Designing a minibinder for an SRPBCC domain-containing protein from Actinomycetes

Target: MSTVQWPAGHEPAGAAIHETNLGASRAAPEAVWAWLVRPDRWHDYYGNAKRMRSRGGPWPGVELGSRFSWVTFGAPVTTEITEYEPQERLAWTGSGFGSRGHHAWVLTARSDGGTDIRTEETQRGAASKLLSPVLAPAMRRMHQRWVDNLARIAESGRRP

Starting binder: HRSSAASSALDSLARMLEAVFDNVANDDDDDDDDDDDDDDDSDDARRRRRSRMIDILLDRAEELEADDDDDDEVRALIRALRHLQRNQ

Co-folded model of the target and the binder:
Amino acid sequence: MSTVQWPAGHEPAGAAIHETNLGASRAAPEAVWAWLVRPDRWHDYYGNAKRMRSRGGPWPGVELGSRFSWVTFGAPVTTEITEYEPQERLAWTGSGFGSRGHHAWVLTARSDGGTDIRTEETQRGAASKLLSPVLAPAMRRMHQRWVDNLARIAESGRRP
Amino acid sequence: HRSSAASSALDSLARMLEAVFDNVANDDDDDDDDDDDDDDDSDDARRRRRSRMIDILLDRAEELEADDDDDDEVRALIRALRHLQRNQ
């Protein structure tokens, strides 16, 4: 059972935006995880993640409580890792430009040795309410690219 | 610095719209694009797509104004959106 564990105030019910993306990699969860927990390397395979800067806690490999800033969809955001279960779950809360969100990743080992990848994000706040008709479809498209490119780089044999 | 909040909201909204537009326009990685006759990504085509996005958001703004007593932050963003429309 691989559902997201939403913190209070970030549940999908009532969110201005809620997007879910699914994918799979032939790589084992350890390989997918290695790339996922390196925000300083996200830009290598996901161009919508830019200008990563640590703001405290473990870095560049993030763990529970790591904080960093970055730019995504043109918006500067500040992020804190709030869920960390190696090779299984990584999630963070982010805020910027009058919005706040929770973004979660769930990795599930497949019987064939690969990994099923789930990512979900909810957003609330004034900007999310106004921008949702344009931002929500863009998030779905770009987060699918994120999932698929993570899957491919994990399969490549390269290490972060 | 007292009036920088409205200017910051305008600048941030403009940057977000451009980034969203660019991401939608430049989805060349994993998209299955079976019909490929769309090399007219000229400056005019990009401006038209941006204008359509602003129109979508103006319709959304009217929905938000009609439906609730939302907070001042939503209203400030709607004013910034209307400023962008008038100045494009």

All structures and binding effects here are computed rather than measured, and may be mistaken.

1. What does D30S/D31S/V74E do? The binder's D30 and D31 make no steady contact, while V74, in helix 3, rests on target A126. Result: it is predicted to be harmless. E74 forms a salt bridge with target K129, perhaps offsetting one lost between binder D29 and target R145. The starting sequence remains the working design, the best so far and the basis for comparison.

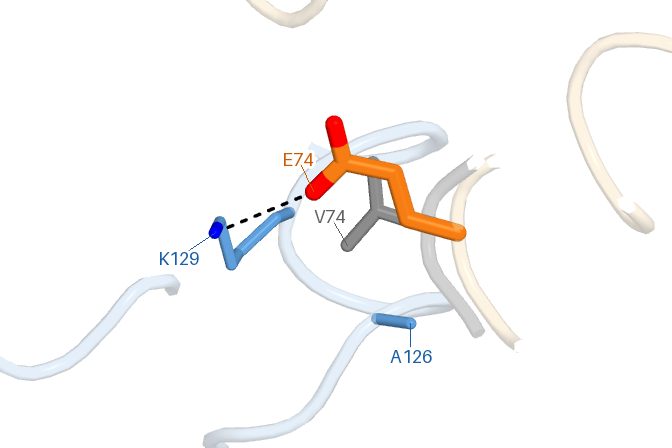
V74E beside target A126 and K129, with the old side chain gray, the new one orange and target residues blue. Here and below, any dashes link polar atoms that lie close in one sampled model; the text follows the consensus of the predictions, so the two can differ.

2. How does D30V/D70R/L81R fare? D30 and loop residue D70 have no steady partner, and L81 grazes target L130. Result: it ranks far lower. The binder shifts, and no new side chain finds a lasting contact, leaving the cause unclear.

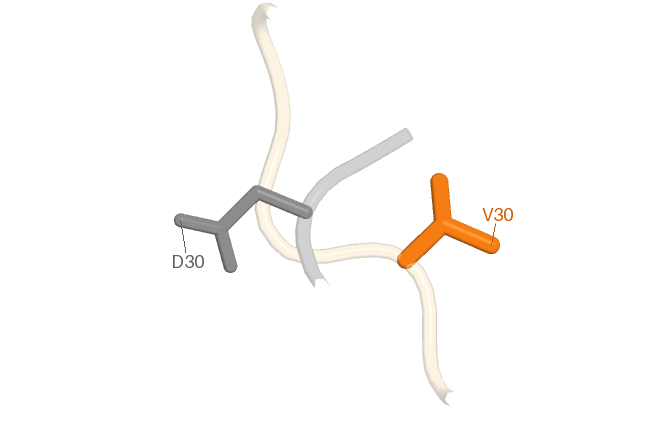
D30V, with the old binder overlaid on the new pose and no target residue near enough to draw.

3. What about L13M/D27E/L64A? L13 lies against target L131, D27 skims target R141 and R145, and L64 covers target K129 and L130. Result: it is expected to be a much weaker binder. E27 reaches R141, but M13 loses its partner and A64 only brushes L130. Lost hydrophobic packing may be responsible.

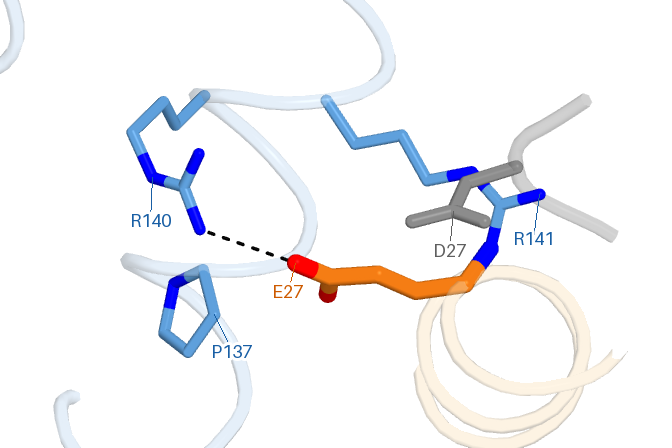
D27E near target P137, R140 and R141, with the old binder overlaid on the new pose.

4. What follows from S12Q/N23S? In helix 1, S12 touches target F97, while N23 hydrogen-bonds to target N48 and meets M142. Result: it outperforms in silico and becomes the working design. Q12 keeps F97 and S23 keeps M142, but the hydrogen bond goes, so the contacts do not explain the gain.

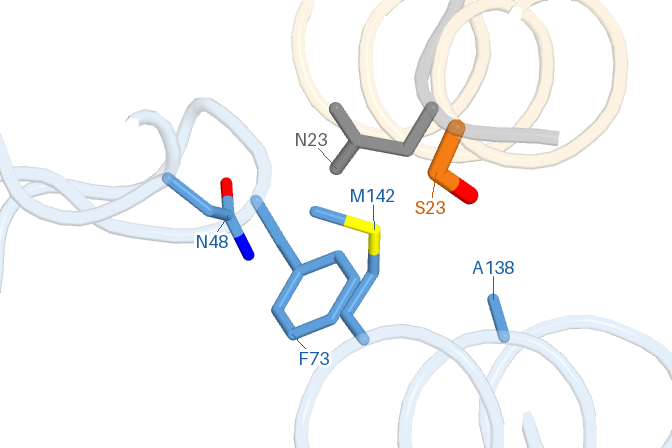
N23S among target N48, F73, A138 and M142.

5. How does V20E/L57D/D68E compare? V20 sits on target V134, L57 in helix 2 on target L131 and V134, and loop residue D68 is free. Result: it is predicted to be very harmful. No reliable pose emerges, probably because carboxylates are costly to bury against hydrophobic side chains.

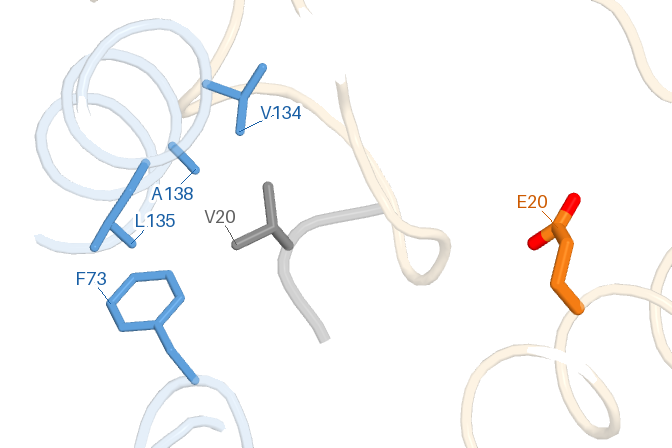
V20E near target F73, V134, L135 and A138, with the variant overlaid on the earlier pose.

6. What happens with M16D/M53F/L57R? M16 contacts target A75, F97 and L131, M53 contacts target V134, and L57 spans L131 and V134. Result: it greatly underperforms in silico. The binder moves: D16 retains only F97, F53 meets L131 and V134, and R57 hydrogen-bonds to the target's L130 backbone. Charge on this greasy surface is again a plausible cause.

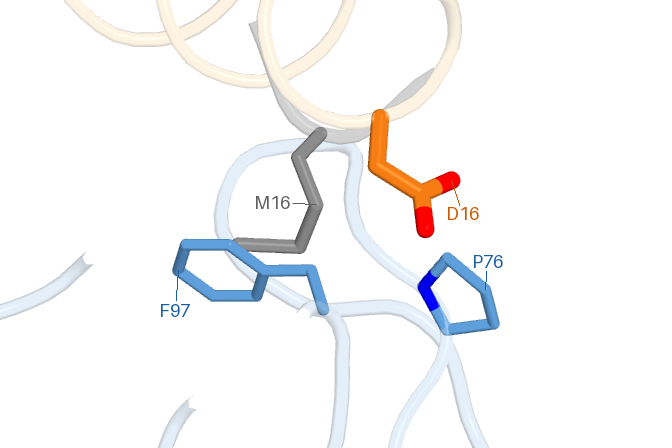
M16D near target P76 and F97, with the old binder overlaid on the new pose.

7. Where does L57A/D68G rank? It replaces the leucine on target L131 and V134, along with the free loop aspartate. Result: it ranks about level and is not kept. A57 only grazes target L130 and L131, while binder I78 picks up L130. Position 57 apparently does not need bulk.

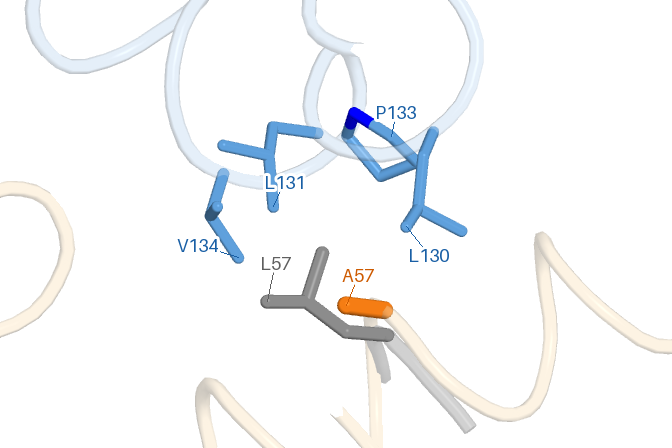
L57A beside target L130, L131, P133 and V134.

8. What is the effect of D27G/R60Q? In the working design, D27 forms salt bridges with target R141 and R145. R60 hydrogen-bonds to the target's K129 backbone and lies across L130 and P133. Result: it is predicted to be harmless but is not adopted. Q60 preserves the arginine's contacts and G27 gives up the salt bridges, suggesting that neither charge is essential.

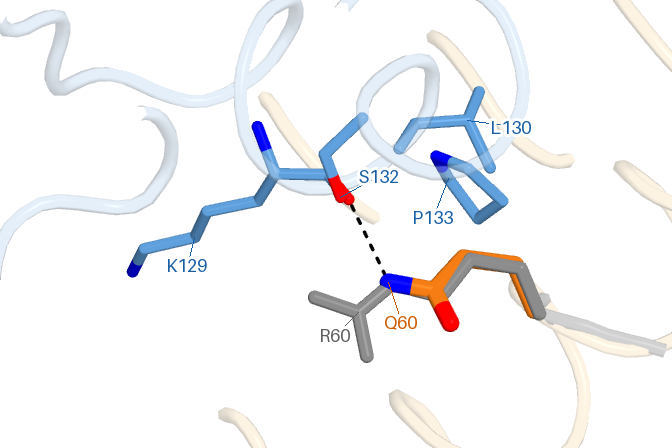
R60Q beside target K129, L130, S132 and P133.

9. How does Q12G/I56E do? Q12 rests on target F97, and I56 on target V134. Result: it is predicted to weaken binding sharply. Neither new residue holds a contact. Glycine may loosen helix 1, and glutamate is a poor match for valine.

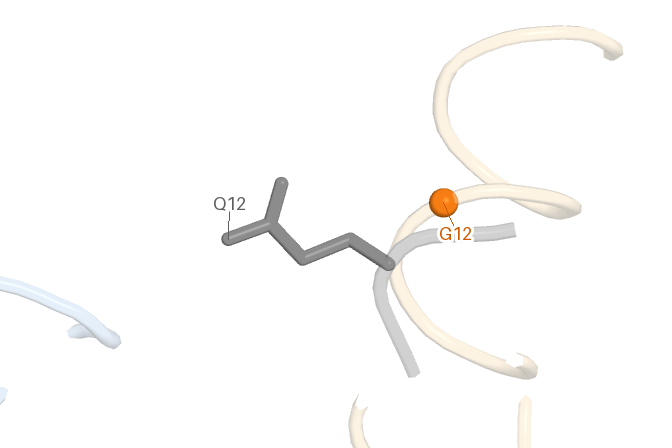
Q12G, with the old binder overlaid on the new pose and no target residue near enough to draw.

10. What comes of L17R/I56T? L17 lightly touches target L131, and I56 leans on target V134. Result: it ranks far lower. The binder has no dependable pose. Both replacements make a nonpolar face more polar, and either could be responsible.

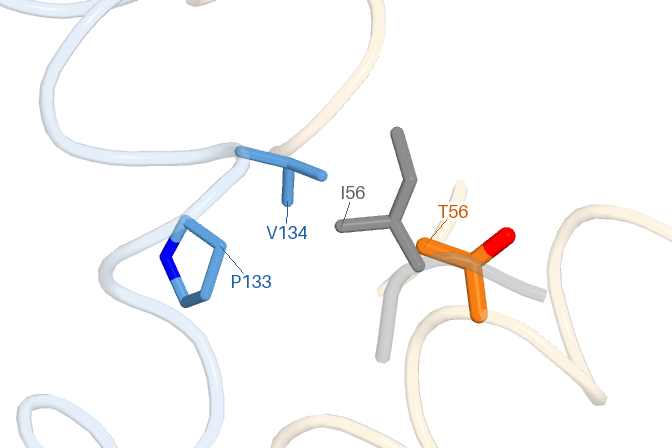
I56T near target P133 and V134, with the variant overlaid on the earlier pose.

11. What does L13A/V20T/L57T do? L13 contacts target L131, V20 contacts target V134, and L57 contacts both. Result: it is expected to be a stronger binder and becomes the working design. In a shifted pose, A13 skims target F97, T20 hydrogen-bonds to the target's F73 backbone, and T57 meets target L130. Binder L17 now settles on target F97 and L131, and M16 reaches target P76. Smaller, uncharged side chains may permit this repacking, though no replacement can be credited alone.

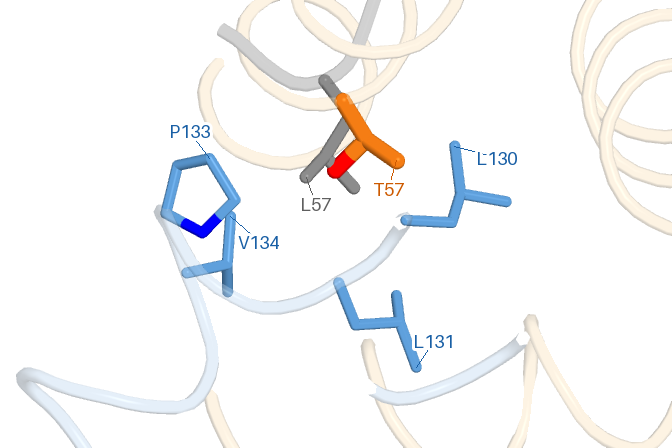
L57T beside target L130, L131, P133 and V134.

12. How does A9L/D27Q/R60Q compare? A9 has no steady partner, D27 touches target M142 and makes a backbone hydrogen bond to R145, and R60 still holds target K129, L130 and P133. Result: it underperforms in silico. L9 gains target F97, Q27 adds a hydrogen bond to target N48, and Q60 keeps the arginine's contacts. However, binder L17 loses F97 and M16 loses target P76, so the new contacts may displace better ones.

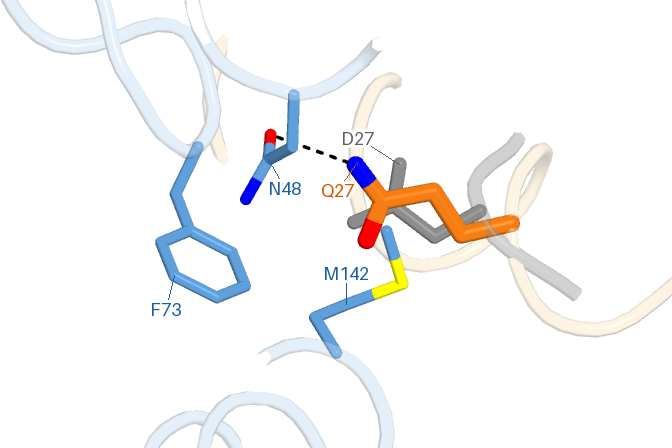
D27Q among target N48, F73 and M142.

13. What about R60Q/L77F? R60 bonds to the target's K129 backbone, and L77, in helix 3, nestles against target F97, A126 and A127. Result: predicted binding is about unchanged, and the working design stays. Q60 keeps the bond, while F77 retains the leucine's partners and adds target G98. The site seems to have room for a ring.

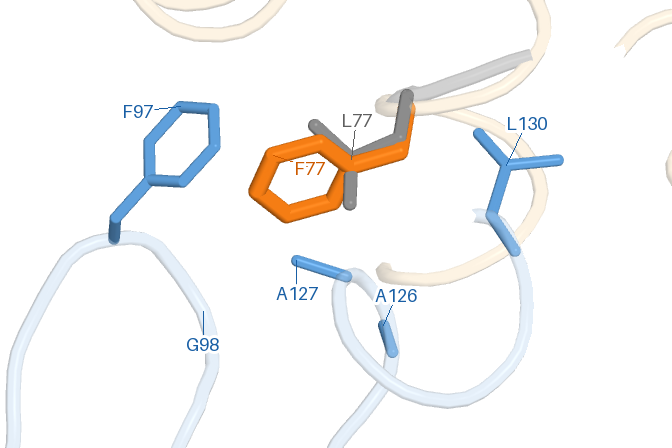
L77F among target F97, G98, A126, A127 and L130.

14. How does L17K/A19R fare? L17 lies on target F97 and L131, and A19 on target G74. Result: it is predicted to be very harmful. R19 still meets G74, but K17 has no steady contact. As with L17R, a charge replacing this leucine is a likely culprit, although neither replacement is tested alone.

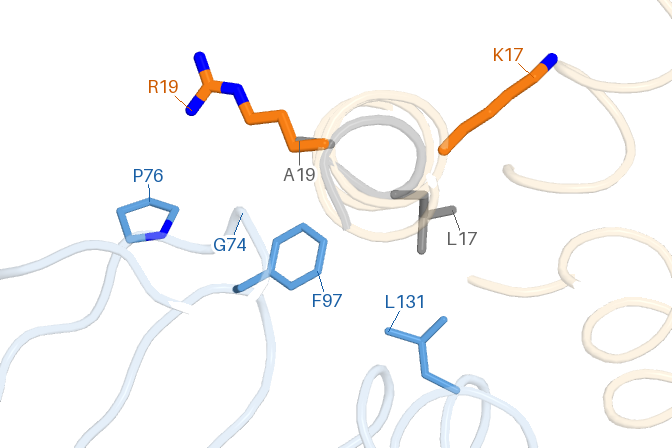
A19R and L17K near target G74, P76, F97 and L131.

15. What follows from R60K/L77F? R60 hydrogen-bonds to the target's K129 backbone, and L77 contacts target F97, A126 and A127. Result: it ranks lower. F77 sits as in design 13, while K60 keeps target L130 and P133 but lacks the hydrogen bond. The two designs differ only at position 60, which points to that bond mattering more than positive charge.

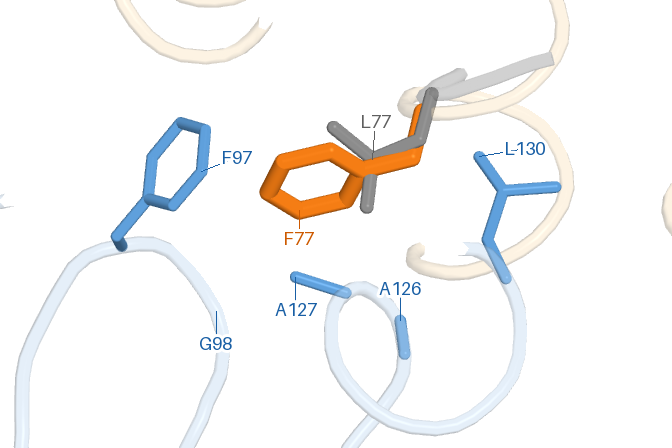
L77F with target F97, G98, A126, A127 and L130.

The best overall is design 11, which carries S12Q/L13A/V20T/N23S/L57T, ranks higher than the start and has a confidently predicted interface.

Final binder: HRSSAASSALDQAARMLEATFDSVANDDDDDDDDDDDDDDDSDDARRRRRSRMIDITLDRAEELEADDDDDDEVRALIRALRHLQRNQ

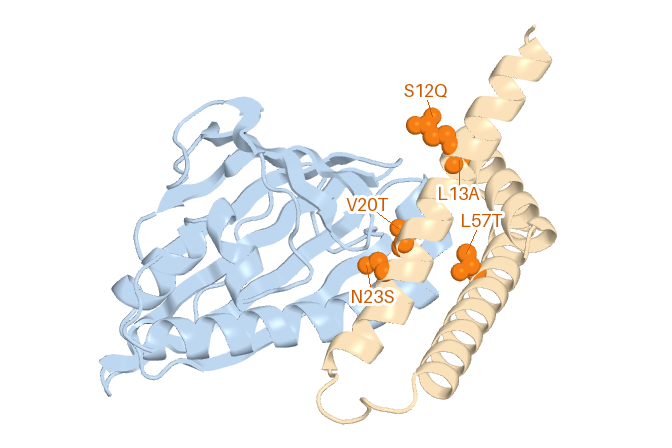
The final complex, with the target pale blue, the binder pale orange and side chains that differ from the start as orange spheres.

The predictions favor a largely hydrophobic face over target F97, L130, L131, P133 and V134. Binder M16, L17, F21, M53, I56 and L64 supply it, together with leucine or phenylalanine at 77. They also favor small, uncharged residues at 13, 20, 23 and 57, with T20 bonding to the target's F73 backbone, and arginine or glutamine at 60 to reach the target's K129 backbone.

Avoid charge at binder positions 16, 17, 20, 56 and 57, and lysine at 60. Be wary of polar residues at 56, glycine at 12 and trimming L64. Most of these cautions are inferred from combined replacements. Salt bridges at the rim appear to add little to predicted binding.